Q: How can a small helical binder grip a surface where greasy side chains lie among acids and lysines? It has to cover the former without stranding the charges. The site is on a DUF3847 domain-containing protein, and the binder has 84 residues.

Target: MEALNRKPDLSPRRSMMLDEQTRIEEIGMTVREQRRIACDKHLSDEDKGLCVIAAKILVNGQRIVFDDLMDCFTTEELEKITAFLFPDKAEDGEKKA

Starting binder: SKEEYERKTERVLRKERRILRRIRELAGDADDVERVIKRLEREFEEIKRRGAPEEVVKRYAFKVLMIFAYFANLLEVAEEEANN

A: The binder's third helix lays F62, L65, M66, F68 and A69 across the target's L50, I53, L78, T82 and F86, with salt bridges around the rim. All structures and outcomes here are computed predictions, not laboratory measurements.

Q: What does the first round, K to R at position 58 of the binder, do?

A: Computed binding is essentially unchanged, so the starting design remains the current lead. The lysine only grazes the target's E76, and arginine finds no lasting partner.

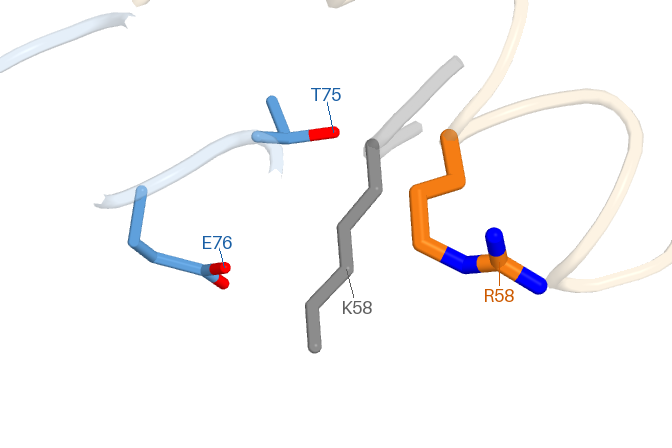
K to R at position 58 near the target's T75 and E76, with the old side chain gray, the new one orange and target residues blue. Here and below, any dashes link polar atoms that lie close in one sampled model; the text goes by what most predictions agree on, which may be fewer bonds.

Q: And E to I at position 79?

A: That is predicted to weaken binding and is dropped. The binder's glutamate forms a salt bridge with the target's K89, which uncharged isoleucine cannot replace.

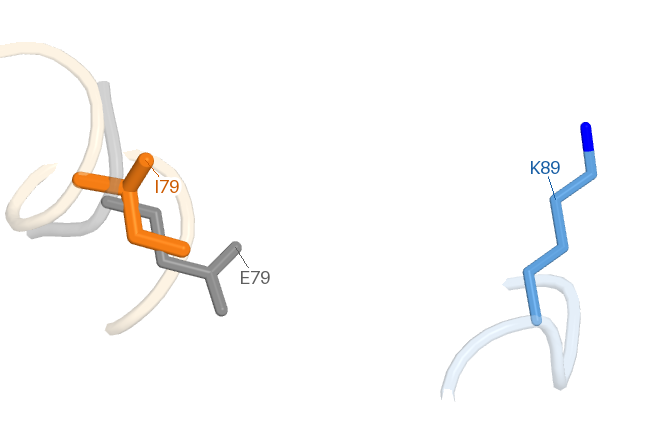
E to I at position 79, with the target's K89.

Q: What about K to L at position 63, A to P at 69 and E to D at 79?

A: The calculation strongly disfavors them. No reliable complex emerges, so the new contacts are unknown. The binder's A69 sits mid-helix against the target's I53, where proline could break the helix, though this round does not isolate it.

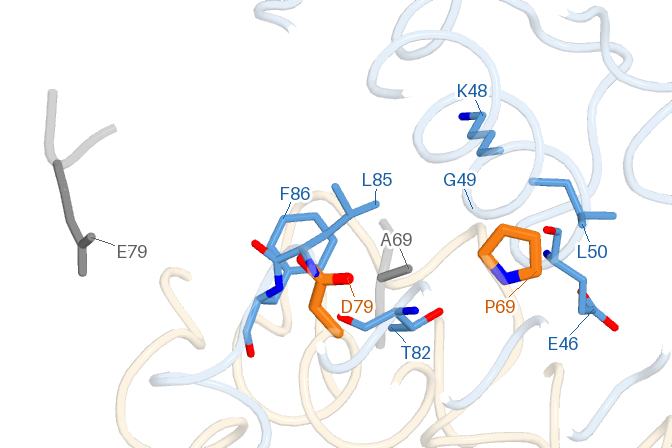
A to P at position 69 and E to D at 79, overlaid on the earlier pose near the target's G49, T82 and F86.

Q: Next, V to I at position 36?

A: Computed binding goes up sharply, and this becomes the current lead. On the second helix, valine hardly reaches the target's D45, while isoleucine rests against it. The extra carbon probably fills a gap. The binder's R22 also gains contact with the target's D92.

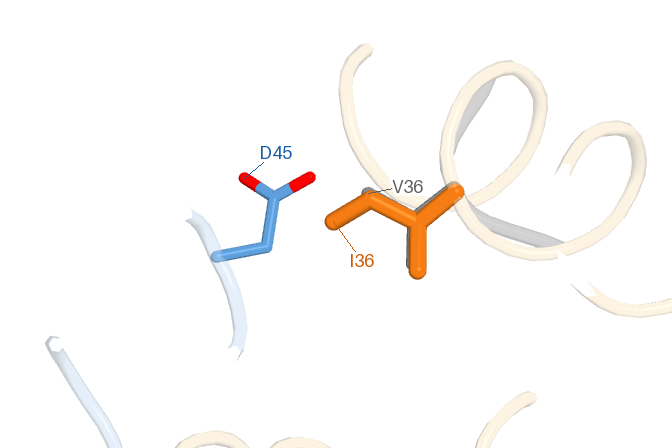
V to I at position 36, with the target's D45.

Q: How about A to E at position 52, Y to F at 70 and E to R at 76?

A: The variant is far inferior by the score and is discarded. Loop position 52 stays clear of the target. The binder's F70 adds contact with the target's I37 and A38, while R76 trades a salt bridge to the target's K56 for one to E26 and now faces K56's like charge. The binder's K15 also loses its bridge to the target's E79.

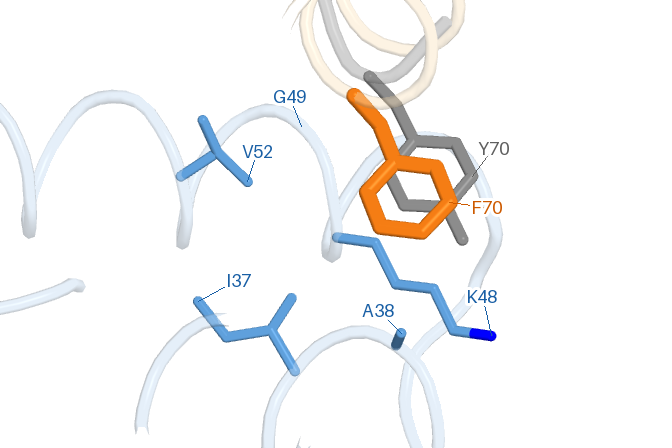
Y to F at position 70, with the target's I37, A38 and K48.

Q: Suppose Y to F at position 70 and E to R at 76 come with I to T at 67?

A: Computed binding again falls steeply. The smaller threonine largely withdraws from the target's D45 and E46, and the binder's R35 and R39 lose bridges to those acids. Its R76 reaches the target's D88, but the current lead stands.

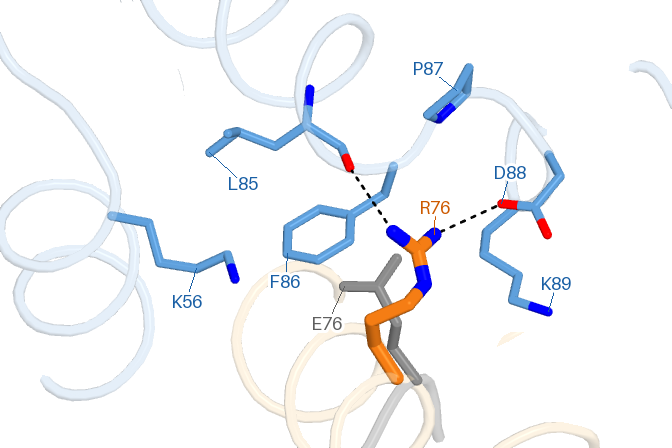
E to R at position 76, with the target's K56, L85 and D88.

Q: What does E to M at position 76 do alone?

A: It is predicted to weaken binding greatly. Methionine keeps contact with the target's F86 and removes a repulsion with E26, but gives up the bridge to K56. This spot seems to need more than a greasy contact.

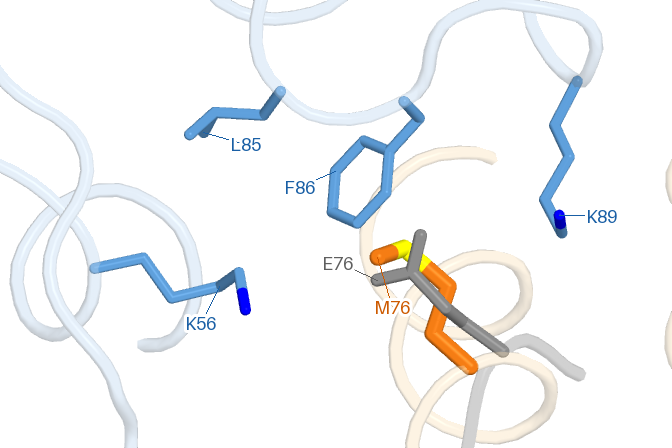
E to M at position 76, with the target's K56 and F86.

Q: And L to A at position 26, M to A at 66 and E to L at 76?

A: These are heavily disfavored by the calculation. The binder shifts, its A26 no longer reaches the target's K89, A66 loses G49 and I53, and L76 only brushes F86. Hollowing out the central contact is a plausible cause, among several.

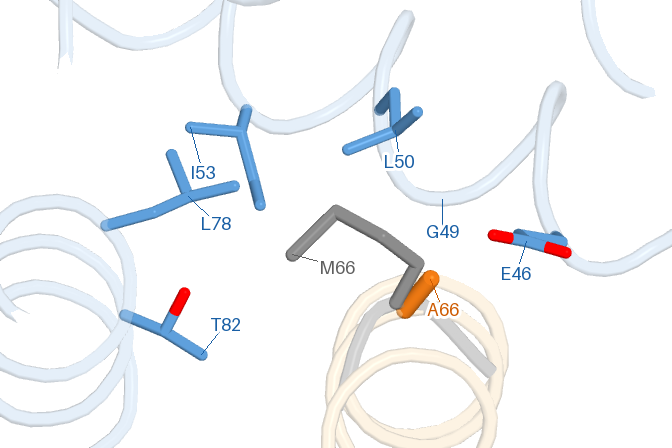
M to A at position 66, with the target's G49, L50 and I53.

Q: What about E to R at position 76 by itself?

A: Computed binding goes down, so it is not kept. Arginine pairs with the target's E26 and D88 and hydrogen-bonds to the L85 backbone. However, it loses the K56 bridge and approaches the positive K89, which may outweigh those gains.

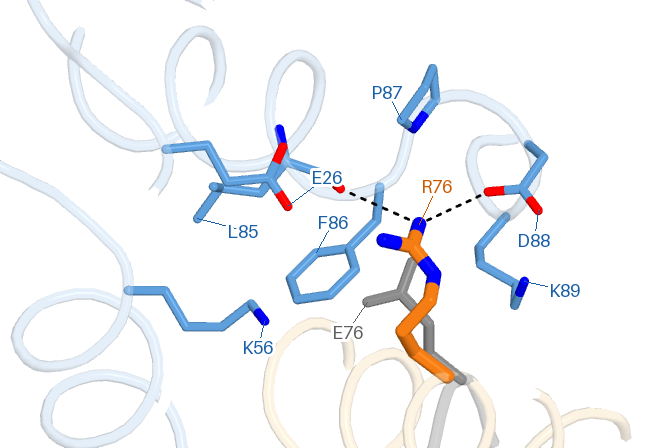
E to R at position 76, with the target's E26, D88 and K89.

Q: And Y to F at position 70 by itself?

A: It is much inferior by the score. The ring still lies against the target's K48 and adds A38, while the binder's R35 loses its bridge to the target's D45. The local contacts do not explain so large a drop.

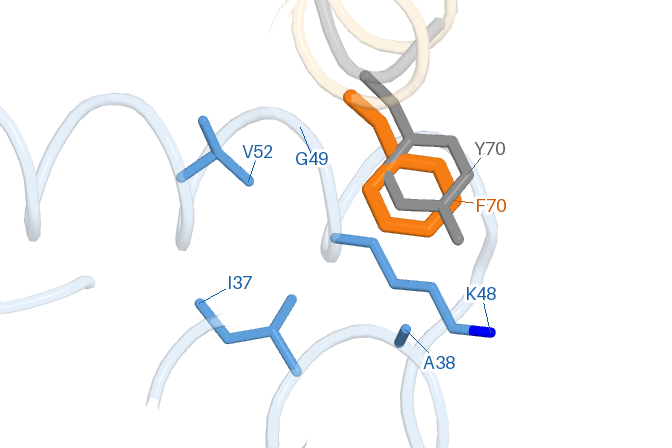
Y to F at position 70, with the target's A38 and K48.

Q: What follows from R to D at position 35, A to D at 69 and A to V at 72?

A: Predicted binding drops sharply, with no dependable placement of the binder. Each edit is suspect: aspartate replaces a partner of the target's acidic D45, another charge lands by I53, and valine may crowd F86.

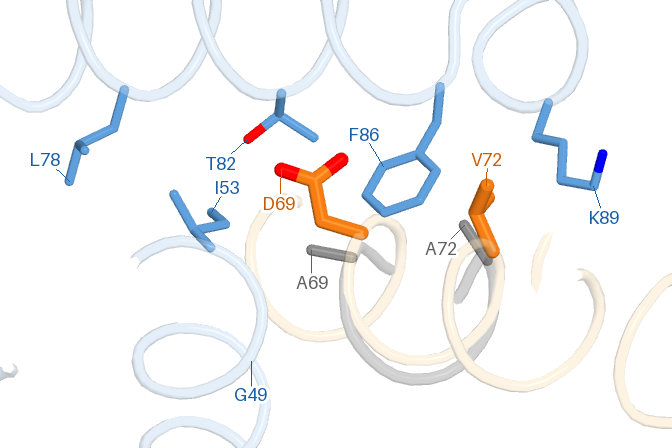
A to D at position 69 and A to V at 72, overlaid on the earlier pose near the target's I53 and F86.

Q: How about K to L at position 63, A to F at 69 and E to G at 76?

A: The set is strongly disfavored, and the arrangement is again too uncertain to read. Phenylalanine may not fit beside the target's I53, and the other edits remove charges that lie by its E46 and K56.

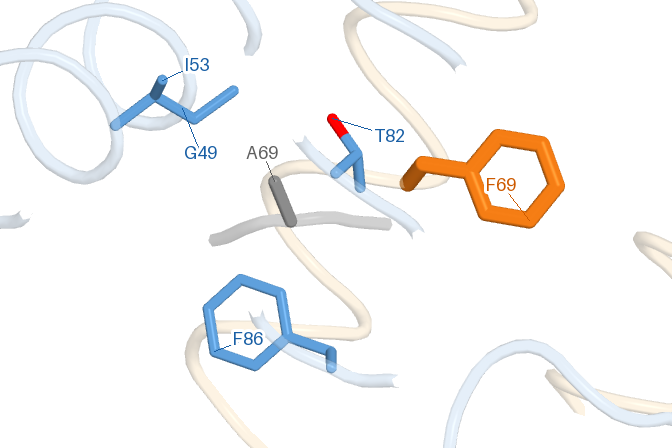
A to F at position 69, overlaid on the earlier pose near the target's G49, I53 and F86.

Q: Now T to I at position 9, I to T at 67 and E to R at 76?

A: This combination is predicted to strengthen binding and becomes the current lead. The edited sites do not show why: the binder's I9 is off the interface, T67 loosens contact with the target's D45 and E46, and R76 sits near the positive R13 and K56. New bridges from the binder's K8 and K15 to the target's E79 and D88, respectively, may help.

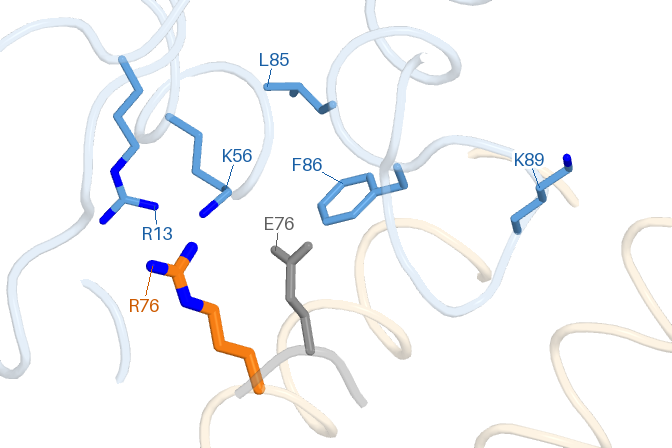
E to R at position 76, with the target's R13 and K56.

Q: What about R to S at position 11, E to M at 16 and Y to F at 70?

A: The result is superior by the score, and all three carry forward. Positions 11 and 16 make no steady contact with the target, and F70 meets its A38 and K48. The binder's R18 gains a bridge to the target's D88, and F62 gains contact with L50. Since phenylalanine alone was disfavored, its effect may depend on the surrounding sequence.

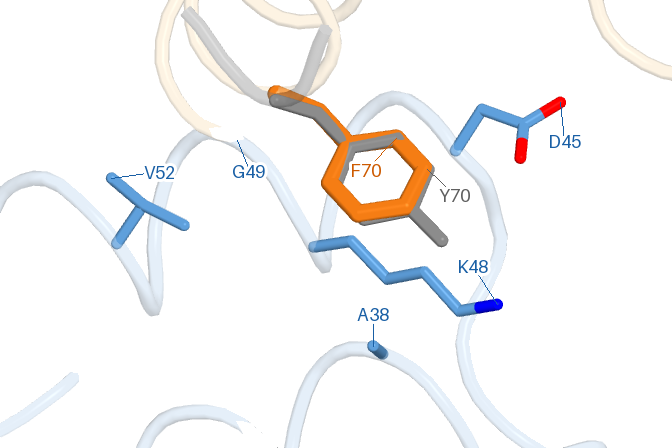
Y to F at position 70, with the target's A38, K48 and V52.

Q: And D to G at position 32, E to A at 45 and E to A at 80?

A: Computed binding holds about level, and the current lead stays. None of these binder positions engages the target before or after, which probably explains the tolerance.

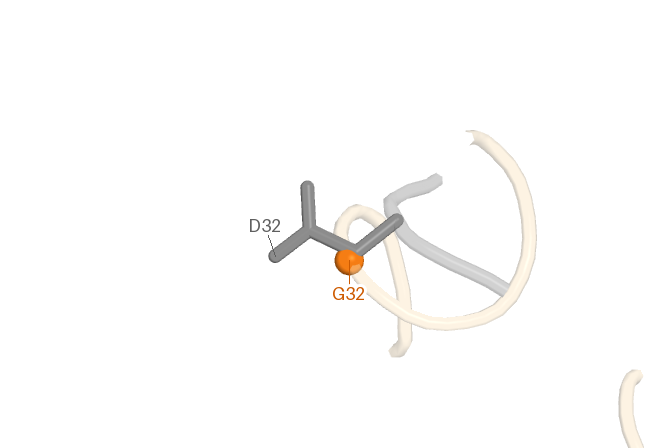
D to G at position 32, with no target residue close enough to draw.

Q: What of F to M at position 70, N to Y at 73 and V to Y at 77?

A: They are predicted to weaken binding substantially. The binder's M70 trades the target's A38 for D45, Y73 spreads onto M29, Q34 and K56, and Y77 moves from Q34 to V31. Meanwhile the binder's F62 and R76 lose the target's L50 and F86, respectively, suggesting that the added bulk unseats the helix.

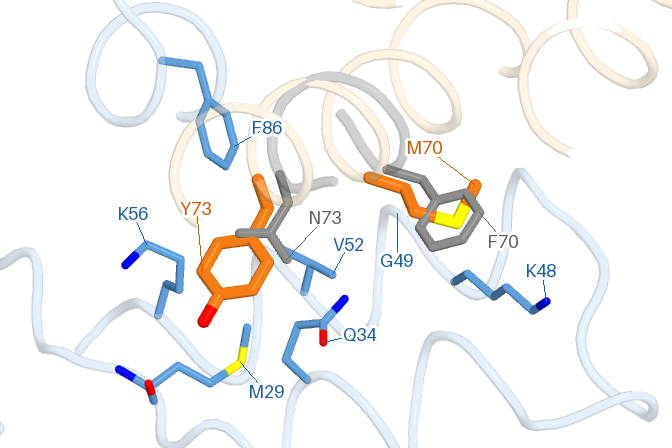
N to Y at position 73 and F to M at 70, with the target's M29, Q34, K48 and K56.

Q: How do R to H at position 59, A to D at 69 and R to K at 76 fare?

A: Far worse by the score, with no trustworthy complex. In the current lead, the binder's R59 pairs with the target's E46, and R76 with E26. Those links are at risk, and aspartate again puts charge beside the target's nonpolar I53.

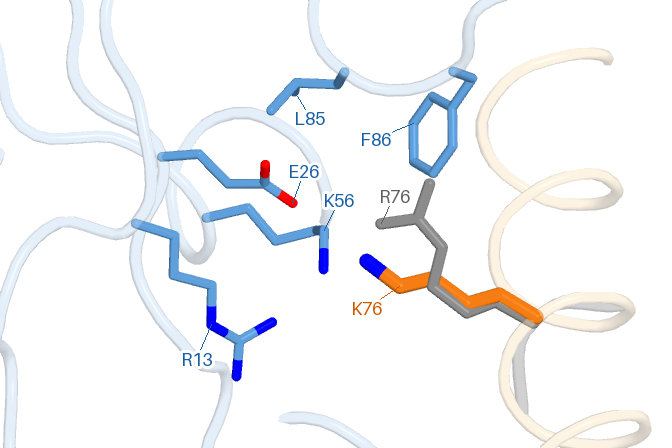
R to K at position 76, overlaid on the earlier pose near the target's E26, K56 and F86.

Q: And K to Q at position 8, K to H at 15 and R to N at 59?

A: Computed binding goes down steeply, and the edits are dropped. Positions 8 and 59 lose bridges to the target's E79 and E46, and position 15 leaves D88. Stripping positive charge from beside these acids is the likely cost.

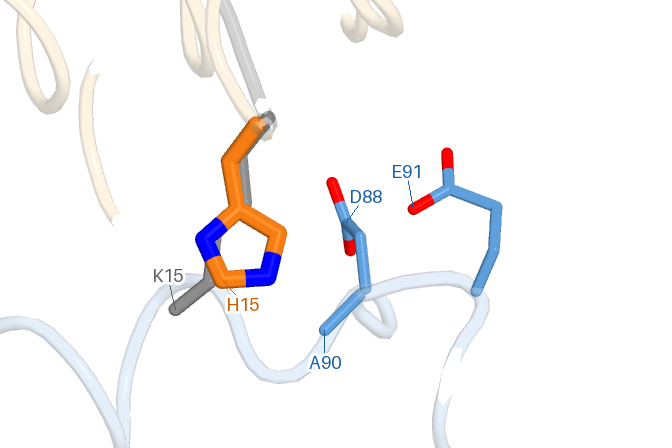
K to H at position 15, with the target's D88, A90 and E91.

Q: Which design is best overall?

A: The one carrying I9, S11, M16, I36, T67, F70 and R76, predicted to bind far more strongly than the start.

Final binder: SKEEYERKIESVLRKMRRILRRIRELAGDADDVERIIKRLEREFEEIKRRGAPEEVVKRYAFKVLMTFAFFANLLRVAEEEANN

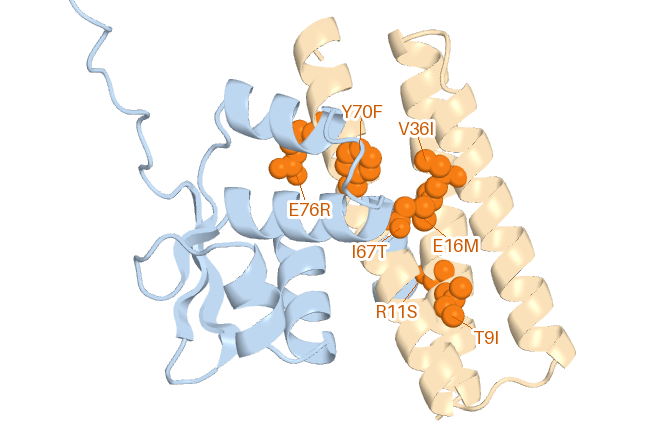
The whole final complex, with the target pale blue, the binder pale orange and side chains that differ from the start as orange spheres.

Q: What does this target want from a binder?

A: The predictions favor a nonpolar helical face, with the binder's F62, L65, M66 and F68 covering the target's L50, I53, L78, T82 and F86. Small alanines at 69 and 72 sit within that face, flanked by N73 and V77. Around it, they favor positive side chains at 8, 18, 39 and 59, paired with the target's E79, D88, D45 and E46, respectively. Isoleucine at 36 is the clearest single gain.

Position 70 carries an aromatic ring against the target's K48, and 76 a charged side chain, but phenylalanine and arginine there are favored only alongside other edits. The predictions argue against a nonpolar residue at 76 or 79. Judging from combined edits only, they also argue against replacing A69 with proline, acid or bulk, trimming M66, enlarging 73 and 77, or removing the positive rim.